# Changing a nanobody's fit to an Hpt domain-containing protein

The target is an Hpt domain-containing protein from Paracoccaceae.

Target sequence: MGLDAFQEVVDLFFIEVEEALEALMHGPGLEAQLHFLKGAALNLGFTEFAALCQSGETMAAAGRPREVRLHLIRAAYGTARDHFLAEWEWRLAA

Starting nanobody, numbered sequentially along the chain: QVQLQESGGGVVGPGGSLRLACAFSGRSVSEFIPAWFRQTPGEERDFVAAIVGLAGYTSYGDFVEGRFTITRDNAKNTVNLQMNFLKPEDTADYYCAALEIDSNFRQTLYWGQGTQVTVSS

The predicted pose of the binder on its target:
Amino acid sequence: MGLDAFQEVVDLFFIEVEEALEALMHGPGLEAQLHFLKGAALNLGFTEFAALCQSGETMAAAGRPREVRLHLIRAAYGTARDHFLAEWEWRLAA
Amino acid sequence: QVQLQESGGGVVGPGGSLRLACAFSGRSVSEFIPAWFRQTPGEERDFVAAIVGLAGYTSYGDFVEGRFTITRDNAKNTVNLQMNFLKPEDTADYYCAALEIDSNFRQTLYWGQGTQVTVSS
């Protein structure tokens, strides 16, 4: 049962990502915040969320951080997280 | 396809150090959540360490007690485990593992063949 051993690291990862999401705001650090979130998203297969983070990172880098739609980014994360956890819990129960 | 090959195991005295390496081939280490496990005969594999994300978040089994450090080198396509202050209780086969989570959230766990660490008094 190798997947059980990864449960703690996956849980720690979600805590760190969700803290970064809560700290997400328009401002000078937005590009770096979105870069971090994009990288995290790809490790868990959150491709739609990662694409939104990438788009926002590019926009912030171009000097347009206030145009980044933070609500959409947060919503995409929530959708992906729910799907991931349903698959993760199903695999553990099987 | 991905293949994992461990190296660096051996015999060391108590209090000594060893550095394990796991070489990834076929695919990049960045596609996985890499980890180390260890196993003694007749027991289940114990979690030792994992590293995840671009920032390199780490988790360790309780028995590690700050003595081991996992690191990842994407350029060399390797994951390493620095093991310090080794105790006889650390004697085991050490396995590299890689967790893949694809875009459909399927999980696949790959294993290396193991490298023996022996801490003798």
């Amino acid at each position: 049962m190798g997947l059980d051993a990864f449960q703690e690291v996956v849980d720690l990862f979600f805590i760190e990502v969700e803290e970064a999401l809560e700290a997400l705001m328009h401002g000078p650090g937005l590009e770096a915040q979105l870069h971090f979130l994009k990288g995290a998203a790809l490790n868990l297969g959150f491709t739609e969320f990662a694409a939104l983070c990438q788009s926002g990172e590019t926009m912030a880098a171009a000097g347009r951080p206030r145009e980044v739609r933070l609500h959409l980014i947060r919503a995409a994360y929530g959708t992906a997280r729910d799907h991931f956890l349903a698959e993760w819990e199903w695999r553990l129960a099987a | 396809q991905v293949q994992l090959q461990e190296s660096g195991g051996g015999v060391v005295g108590p209090g000594g150090s060893l550095r394990l390496a796991c070489a990834f081939s076929g695919r990049s280490v960045s596609e996985f959540i890499p980890a180390w496990f260890r196993q003694t005969p007749g027991e289940e594999r114990d979690f030792v360490a994992a590293i995840v994300g671009l920032a390199g978040y780490t988790s360790y089994g309780d028995f590690v007690e700050g003595r081991f450090t996992i690191t990842r080198d994407n350029a060399k396509n390797t994951v390493n485990l620095q093991m310090n202050f080794l105790k006889p209780e650390d004697t085991a086969d050490y396995y590299c593992a890689a967790l893949e989570i694809d875009s459909n959230f399927r999980q696949t766990l790959y294993w290396g063949q193991g490298t023996q660490v022996t801490v003798s008094s």

Every structure and binding outcome here comes from computation, not measurement.

## Ala55Arg, Tyr57Arg and Asn104Gly

The starting binder has no reliable pose, so its contacts are unknown. Two arginines enter its CDR2 loop and a glycine enters CDR3. Computed binding goes down, and the pose stays uncertain. The starting design remains the parent, the best design so far, on which each variant is built.

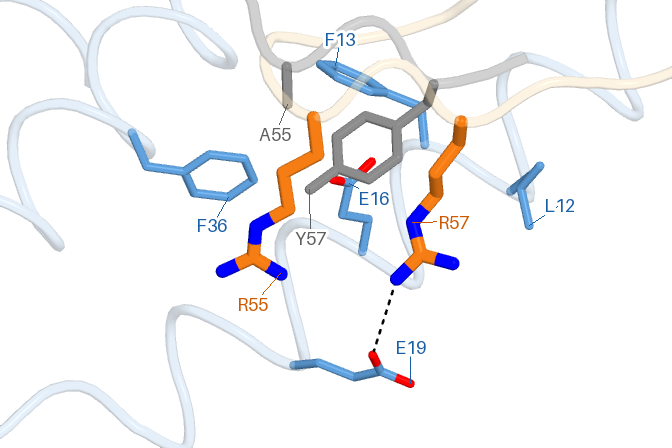
Tyr57Arg and Ala55Arg, with old side chains gray, new ones orange, and target residues including Leu12, Glu16 and Phe36 blue. Each close-up shows one of several predicted models, with close polar atoms joined by dashes; the description keeps to bonds found in a majority of the models.

## Phe105Ile

A branched aliphatic side chain replaces an aromatic ring in CDR3. The change is predicted to diminish binding, with no dependable contacts to explain why.

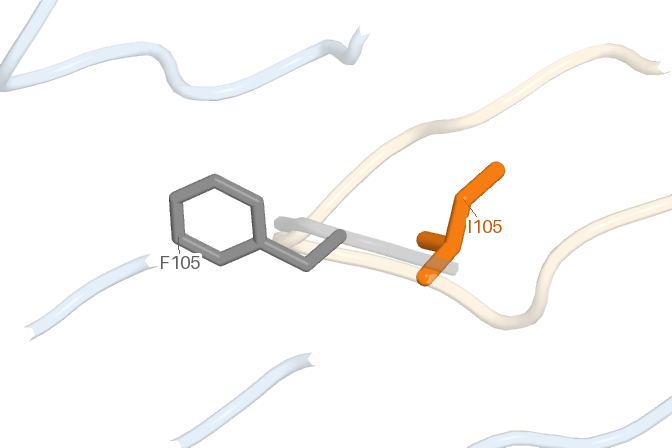
Phe105Ile, with the parent overlaid on the variant's pose.

## Gly53Met, Leu99Asn and Ile101Pro

CDR2 gains a methionine, while two aliphatic CDR3 residues become asparagine and proline. This is a poorer predicted binder, and the three effects cannot be separated.

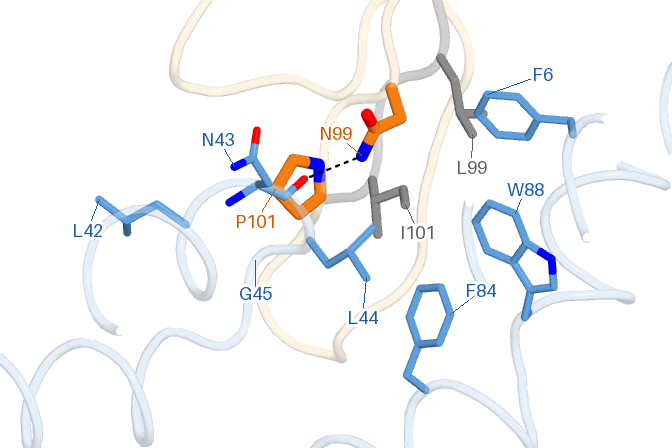
Ile101Pro and Leu99Asn with target Phe6, Leu44, Phe84 and Trp88.

## Gly53Arg, Tyr57Gln and Ile101Leu

CDR2 becomes more polar, and a CDR3 isoleucine gives way to its isomer. The combination is predicted to destabilize the complex, whose geometry remains unsettled.

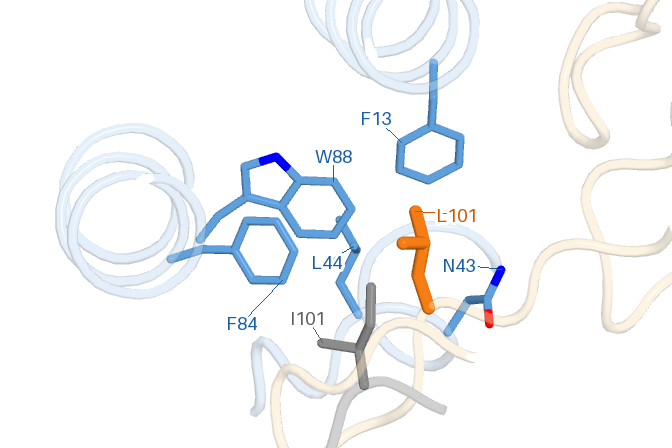
Ile101Leu with target Phe13, Leu44 and Phe84.

## Leu109Phe

A leucine late in CDR3 becomes a larger, aromatic residue. Computed binding falls below the parent's, for no evident structural reason.

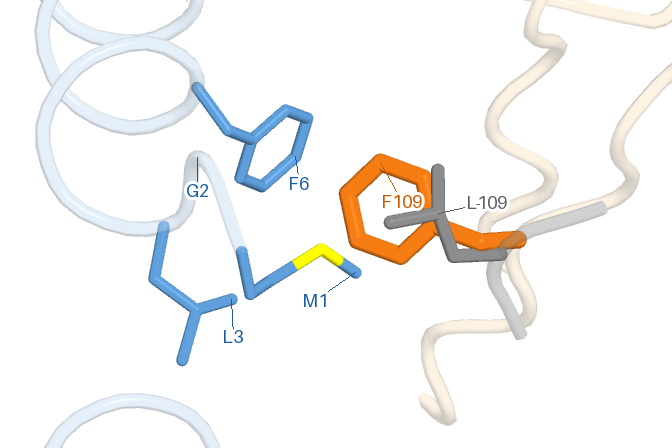
Leu109Phe with target Met1, Gly2, Leu3 and Phe6.

## Tyr57Phe, Leu99Ile and Leu109Phe

The same phenylalanine now accompanies the removal of a CDR2 hydroxyl and altered branching at binder position 99. Together they are predicted to diminish binding, and no clear pose emerges.

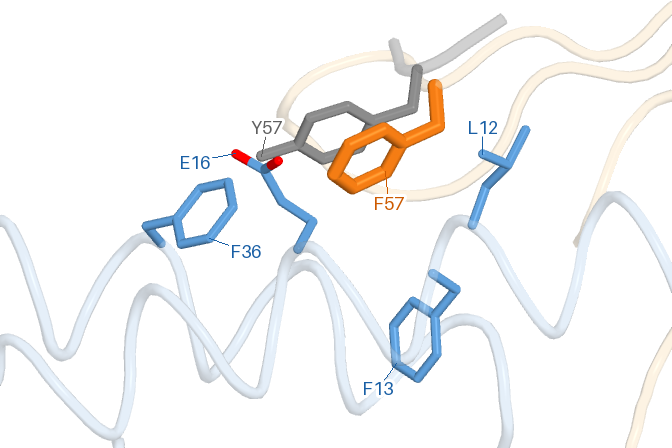
Tyr57Phe with target Leu12, Phe13, Glu16 and Phe36.

## Leu99Pro

Proline, which restricts the backbone, replaces leucine near the start of CDR3. The result is a poorer predicted binder whose contacts cannot be assigned.

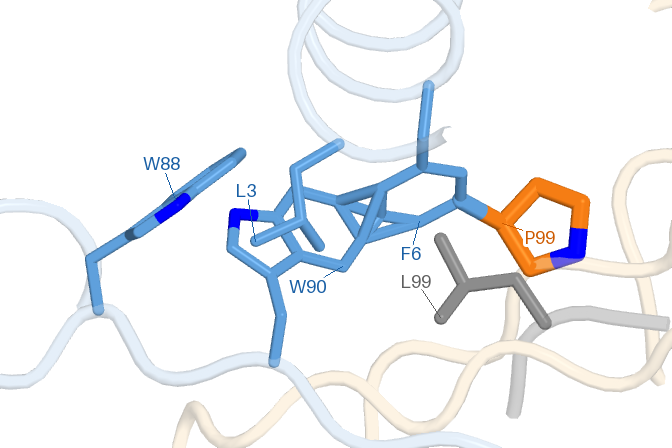
Leu99Pro with target Leu3, Phe6 and Trp88.

## Ala35Val, Val52Phe and Ser103Lys

Nonpolar side chains grow in CDR1 and CDR2, and CDR3 gains a positive charge. Computed binding goes down, with the binder's placement still in doubt.

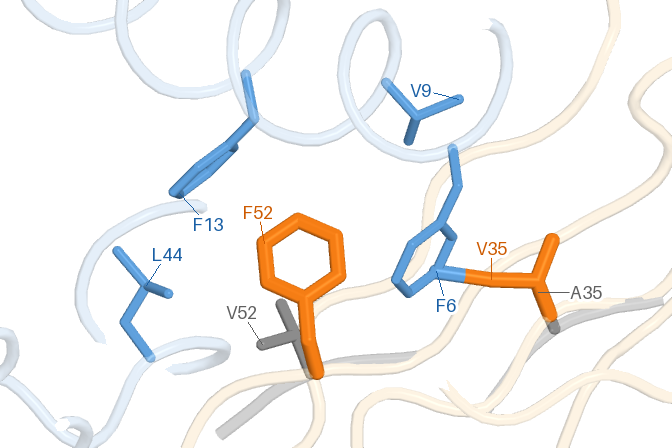
Val52Phe and Ala35Val with target Phe6, Val9 and Phe13, the parent overlaid on the variant's pose.

## Val52Phe, Leu99Val and Gln107Ile

The CDR2 phenylalanine returns, while CDR3 has a leucine shortened and a glutamine made nonpolar. The set is predicted to destabilize the complex; no single change can be blamed.

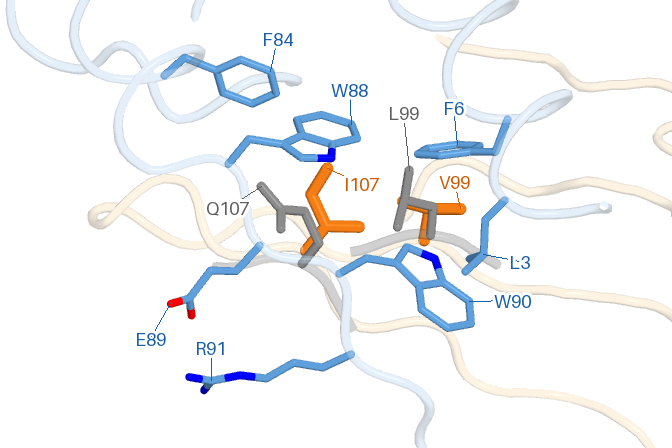
Gln107Ile and Leu99Val with target Leu3, Phe6, Trp88 and Arg91.

## Leu109Met

Flexible, unbranched methionine replaces leucine in CDR3. Like phenylalanine here, it is predicted to diminish binding. Leucine's shape may matter, though neither variant offers a trustworthy pose.

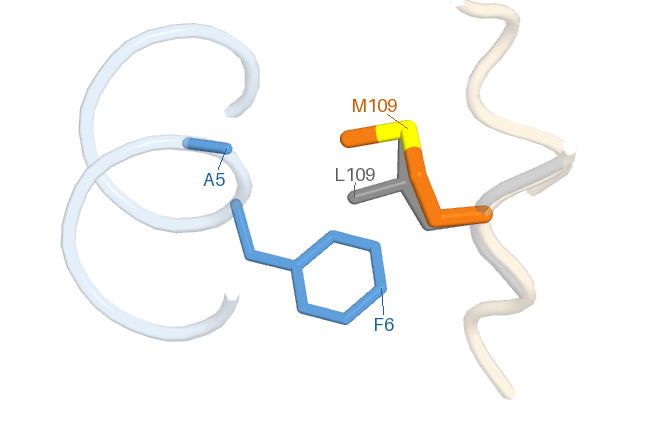
Leu109Met with target Ala5 and Phe6, the parent overlaid on the variant's pose.

## Phe105Asn

A small polar amide replaces the CDR3 ring. Computed binding drops. Since isoleucine also loses here, an aromatic side chain may be preferred.

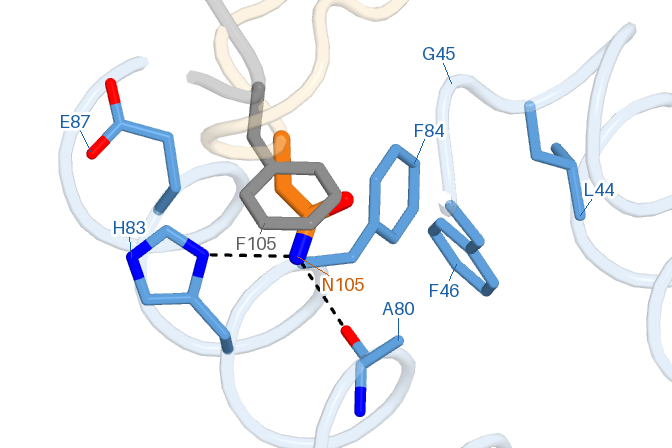
Phe105Asn with target Phe46, Ala80, His83 and Phe84.

## Ser30Gly, Gly53Glu and Leu99Glu

CDR1 loses a serine side chain, and the other two loops each gain a negative charge. The variant is a poorer predicted binder, again without a settled pose.

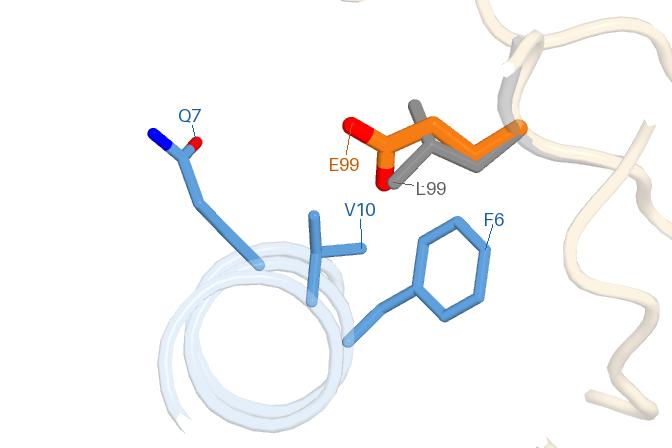
Leu99Glu with target Phe6, Gln7 and Val10, the parent overlaid on the variant's pose.

## Gln107Phe

A CDR3 glutamine with no assignable contacts becomes aromatic. The change is predicted to stabilize the complex, and this variant becomes the parent.

The binder now has a credible pose, with its Phe107 resting against target Leu3, Phe84, Glu87, Trp88 and Arg91. A nonpolar ring probably suits this partly hydrophobic, helical surface better than an amide does. Isoleucine appears here earlier in a losing variant, but two accompanying changes obscure its effect.

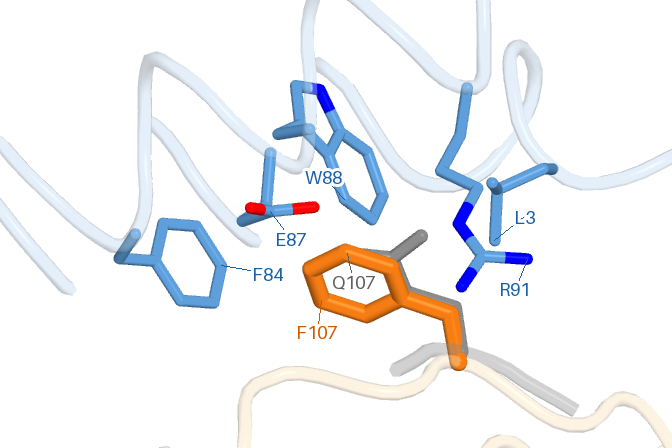
Gln107Phe with target Leu3, Phe84, Glu87, Trp88 and Arg91.

## Gly53Lys, Ile101Thr and Asp102Gln

In the parent's CDR3, Ile101 packs against target Leu44 and Phe84, and Asp102 grazes target Leu44 and Gly45. Gly53 in CDR2 only brushes target Phe13 and Asn43. With all three replaced, computed binding goes down sharply, and the parent stays.

The pose becomes uncertain again. Threonine may put a hydroxyl on a hydrophobic patch, or lysine may crowd the space glycine leaves open.

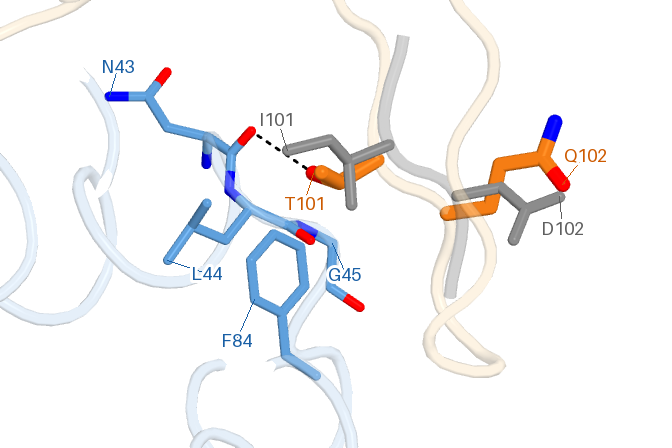
Ile101Thr and Asp102Gln with target Asn43, Leu44, Gly45 and Phe84.

## Glu31Asn, Leu54Met and Tyr57Arg

Glu31 in CDR1 has no lasting partner; in CDR2, Leu54 lies against target Gly39 and Tyr57 against target Glu16. The three changes are predicted to boost binding and are carried forward.

Binder Asn31 lightly touches target Asn43. Met54 spreads across target Phe36, Gly39 and Ala40 and makes a backbone hydrogen bond to Glu16. Binder Arg57 packs against target Leu12 and Glu16 and forms salt bridges with Glu16 and Glu19. Elsewhere, binder Ile33 gains target Leu44, and binder Phe105 exchanges target Gly45 for Ala80.

Broader packing and charge pairing may both help. Neither is isolated, and Tyr57Arg also occurs in the first, losing variant.

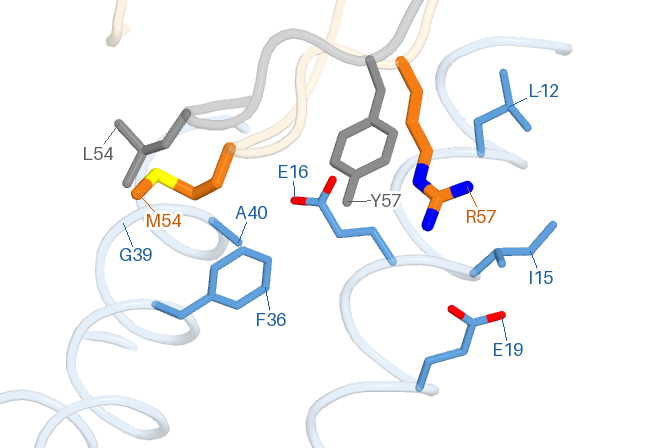
Tyr57Arg and Leu54Met with target Leu12, Glu16, Glu19, Phe36 and Gly39.

## Ser30Gly, Ala55Leu and Ile101Val

Ser30 in CDR1 and Ala55 in CDR2 make backbone hydrogen bonds to target Asn43 and Glu16, respectively, while Ile101 in CDR3 covers target Leu44 and Phe84. The variant is a far better predicted binder and takes over as parent.

All those contacts persist, and binder Leu55 adds packing against target Glu16 and Phe36. That extra burial is a plausible cause, although the other changes may contribute. The gain comes even as binder Arg57 loses its salt bridge to target Glu16, suggesting that this pairing is dispensable.

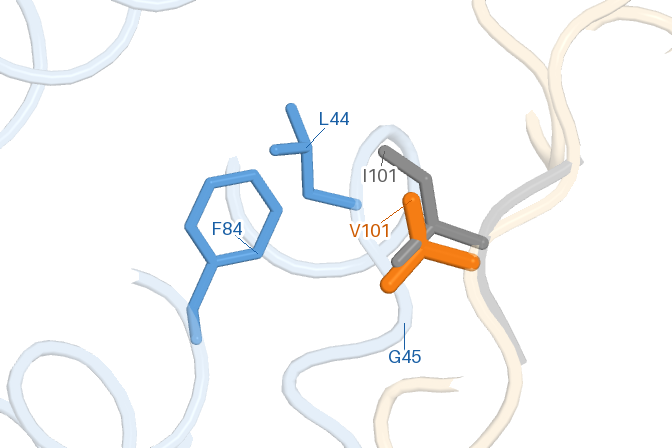
Ile101Val with target Leu44, Gly45 and Phe84.

## Thr58Gly

Thr58 in CDR2 makes only glancing contact with target Val9 and Leu12. Removing its side chain is predicted to destabilize the complex, so threonine stays.

Gly58 has no consistent partner, and neighbouring binder Ser59 loses its hydrogen bond to target Glu8. Threonine may steady a stretch of backbone that glycine loosens.

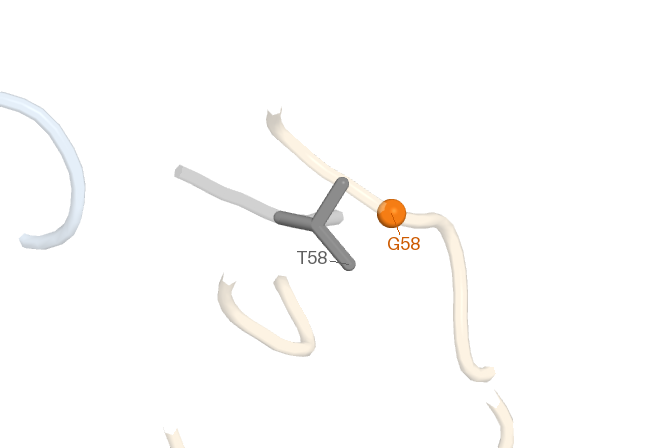
The site of Thr58Gly in the binder.

## Phe107Pro

Phe107 in CDR3 contacts target Leu3, Phe84, Glu87, Trp88 and Arg91, with a backbone hydrogen bond to Arg91. With proline in its place, computed binding goes up, and the change is kept.

Pro107 still meets target Leu3, Trp88 and Arg91 but gives up the other contacts and the hydrogen bond. Binder Gly30 gains a backbone-to-backbone hydrogen bond with target Asn43, while binder Ile33 and Arg106 gain packing against target Asn43 and Glu87, respectively. Binder Arg57, Leu99 and Phe105 lose their respective packing against target Glu16, Leu3 and Glu87.

These mixed shifts do not clearly explain the gain. Proline may stiffen the loop favorably while preserving a nonpolar ring.

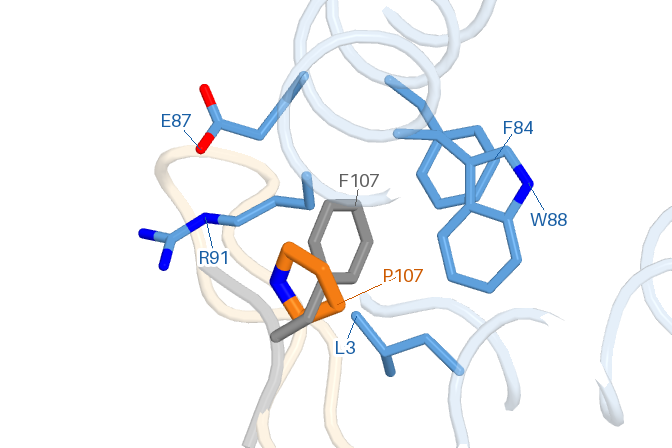
Phe107Pro with target Leu3, Phe84, Glu87, Trp88 and Arg91.

## Asn31Glu, Met54Glu and Leu55Arg

Asn31 in CDR1 skims target Leu42 and Asn43. In CDR2, Met54 covers target Phe36, Gly39 and Ala40, and Leu55 covers target Glu16 and Phe36; both make backbone hydrogen bonds to Glu16. Charging all three positions is predicted to diminish binding, and the parent is retained.

Binder Glu31 and Glu54 keep the old contacts, while Arg55 keeps the packing but loses the hydrogen bond. At target Asn43, binder Val52 gains contact and Gly30 loses its backbone-to-backbone bond. Burying charges against a largely nonpolar patch probably carries a desolvation cost, even where contacts survive.

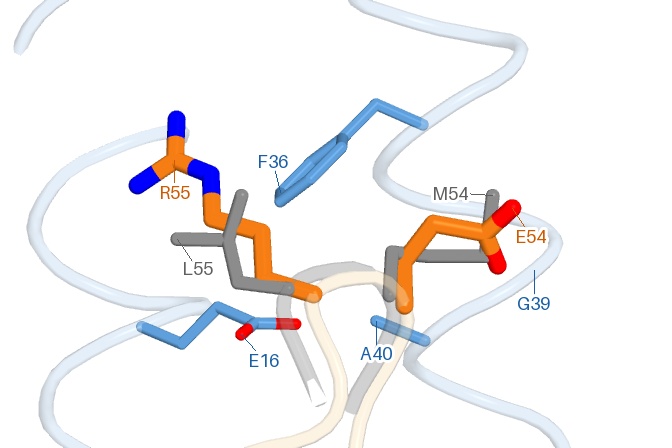
Met54Glu and Leu55Arg with target Glu16, Phe36, Gly39 and Ala40.

## The resulting design

The best design is the Phe107Pro variant, a far better predicted binder than the start. It carries Ser30Gly, Glu31Asn, Leu54Met, Ala55Leu, Tyr57Arg, Ile101Val and Gln107Pro.

Final sequence: QVQLQESGGGVVGPGGSLRLACAFSGRSVGNFIPAWFRQTPGEERDFVAAIVGMLGRTSYGDFVEGRFTITRDNAKNTVNLQMNFLKPEDTADYYCAALEVDSNFRPTLYWGQGTQVTVSS

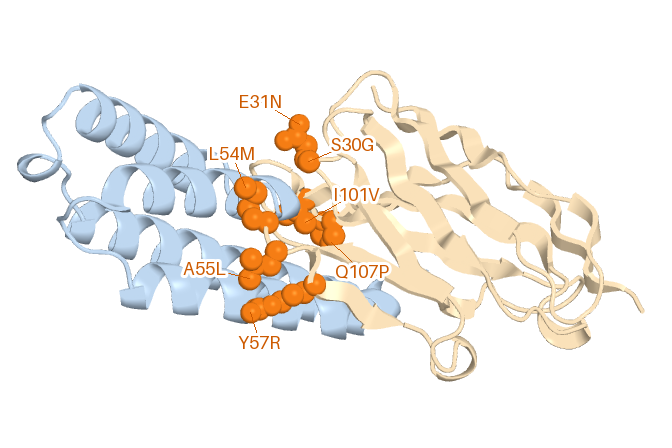
The final complex, with the target pale blue, the binder pale orange, and side chains that differ from the start as orange spheres.

## What this target wants

The predictions favor a largely hydrophobic CDR3 face. It places valine or isoleucine at 101 against target Leu44 and Phe84, and an aromatic ring at 105 against target Phe46, Ala80, His83 and Phe84. A nonpolar ring at 107, preferably proline, meets target Leu3, Trp88 and Arg91. Binder Leu99 and Leu109 join Ile33, Ala35 and framework Phe37 around target Phe6.

In CDR2, the favored combination has methionine at 54 and leucine at 55 over target Phe36, with arginine at 57 against target Leu12. Polar recognition relies largely on backbone hydrogen bonds, from binder positions 30 and 53 to target Asn43 and from 54 and 55 to target Glu16. Binder Ser59 adds a hydrogen bond to target Glu8.

The predictions disfavor glycine at binder position 58, proline at 99, loss of the ring at 105, and phenylalanine or methionine at 109. Charges at 53 to 55 and polar side chains at 99 or 101 also look unfavorable, though that evidence comes only from combined changes.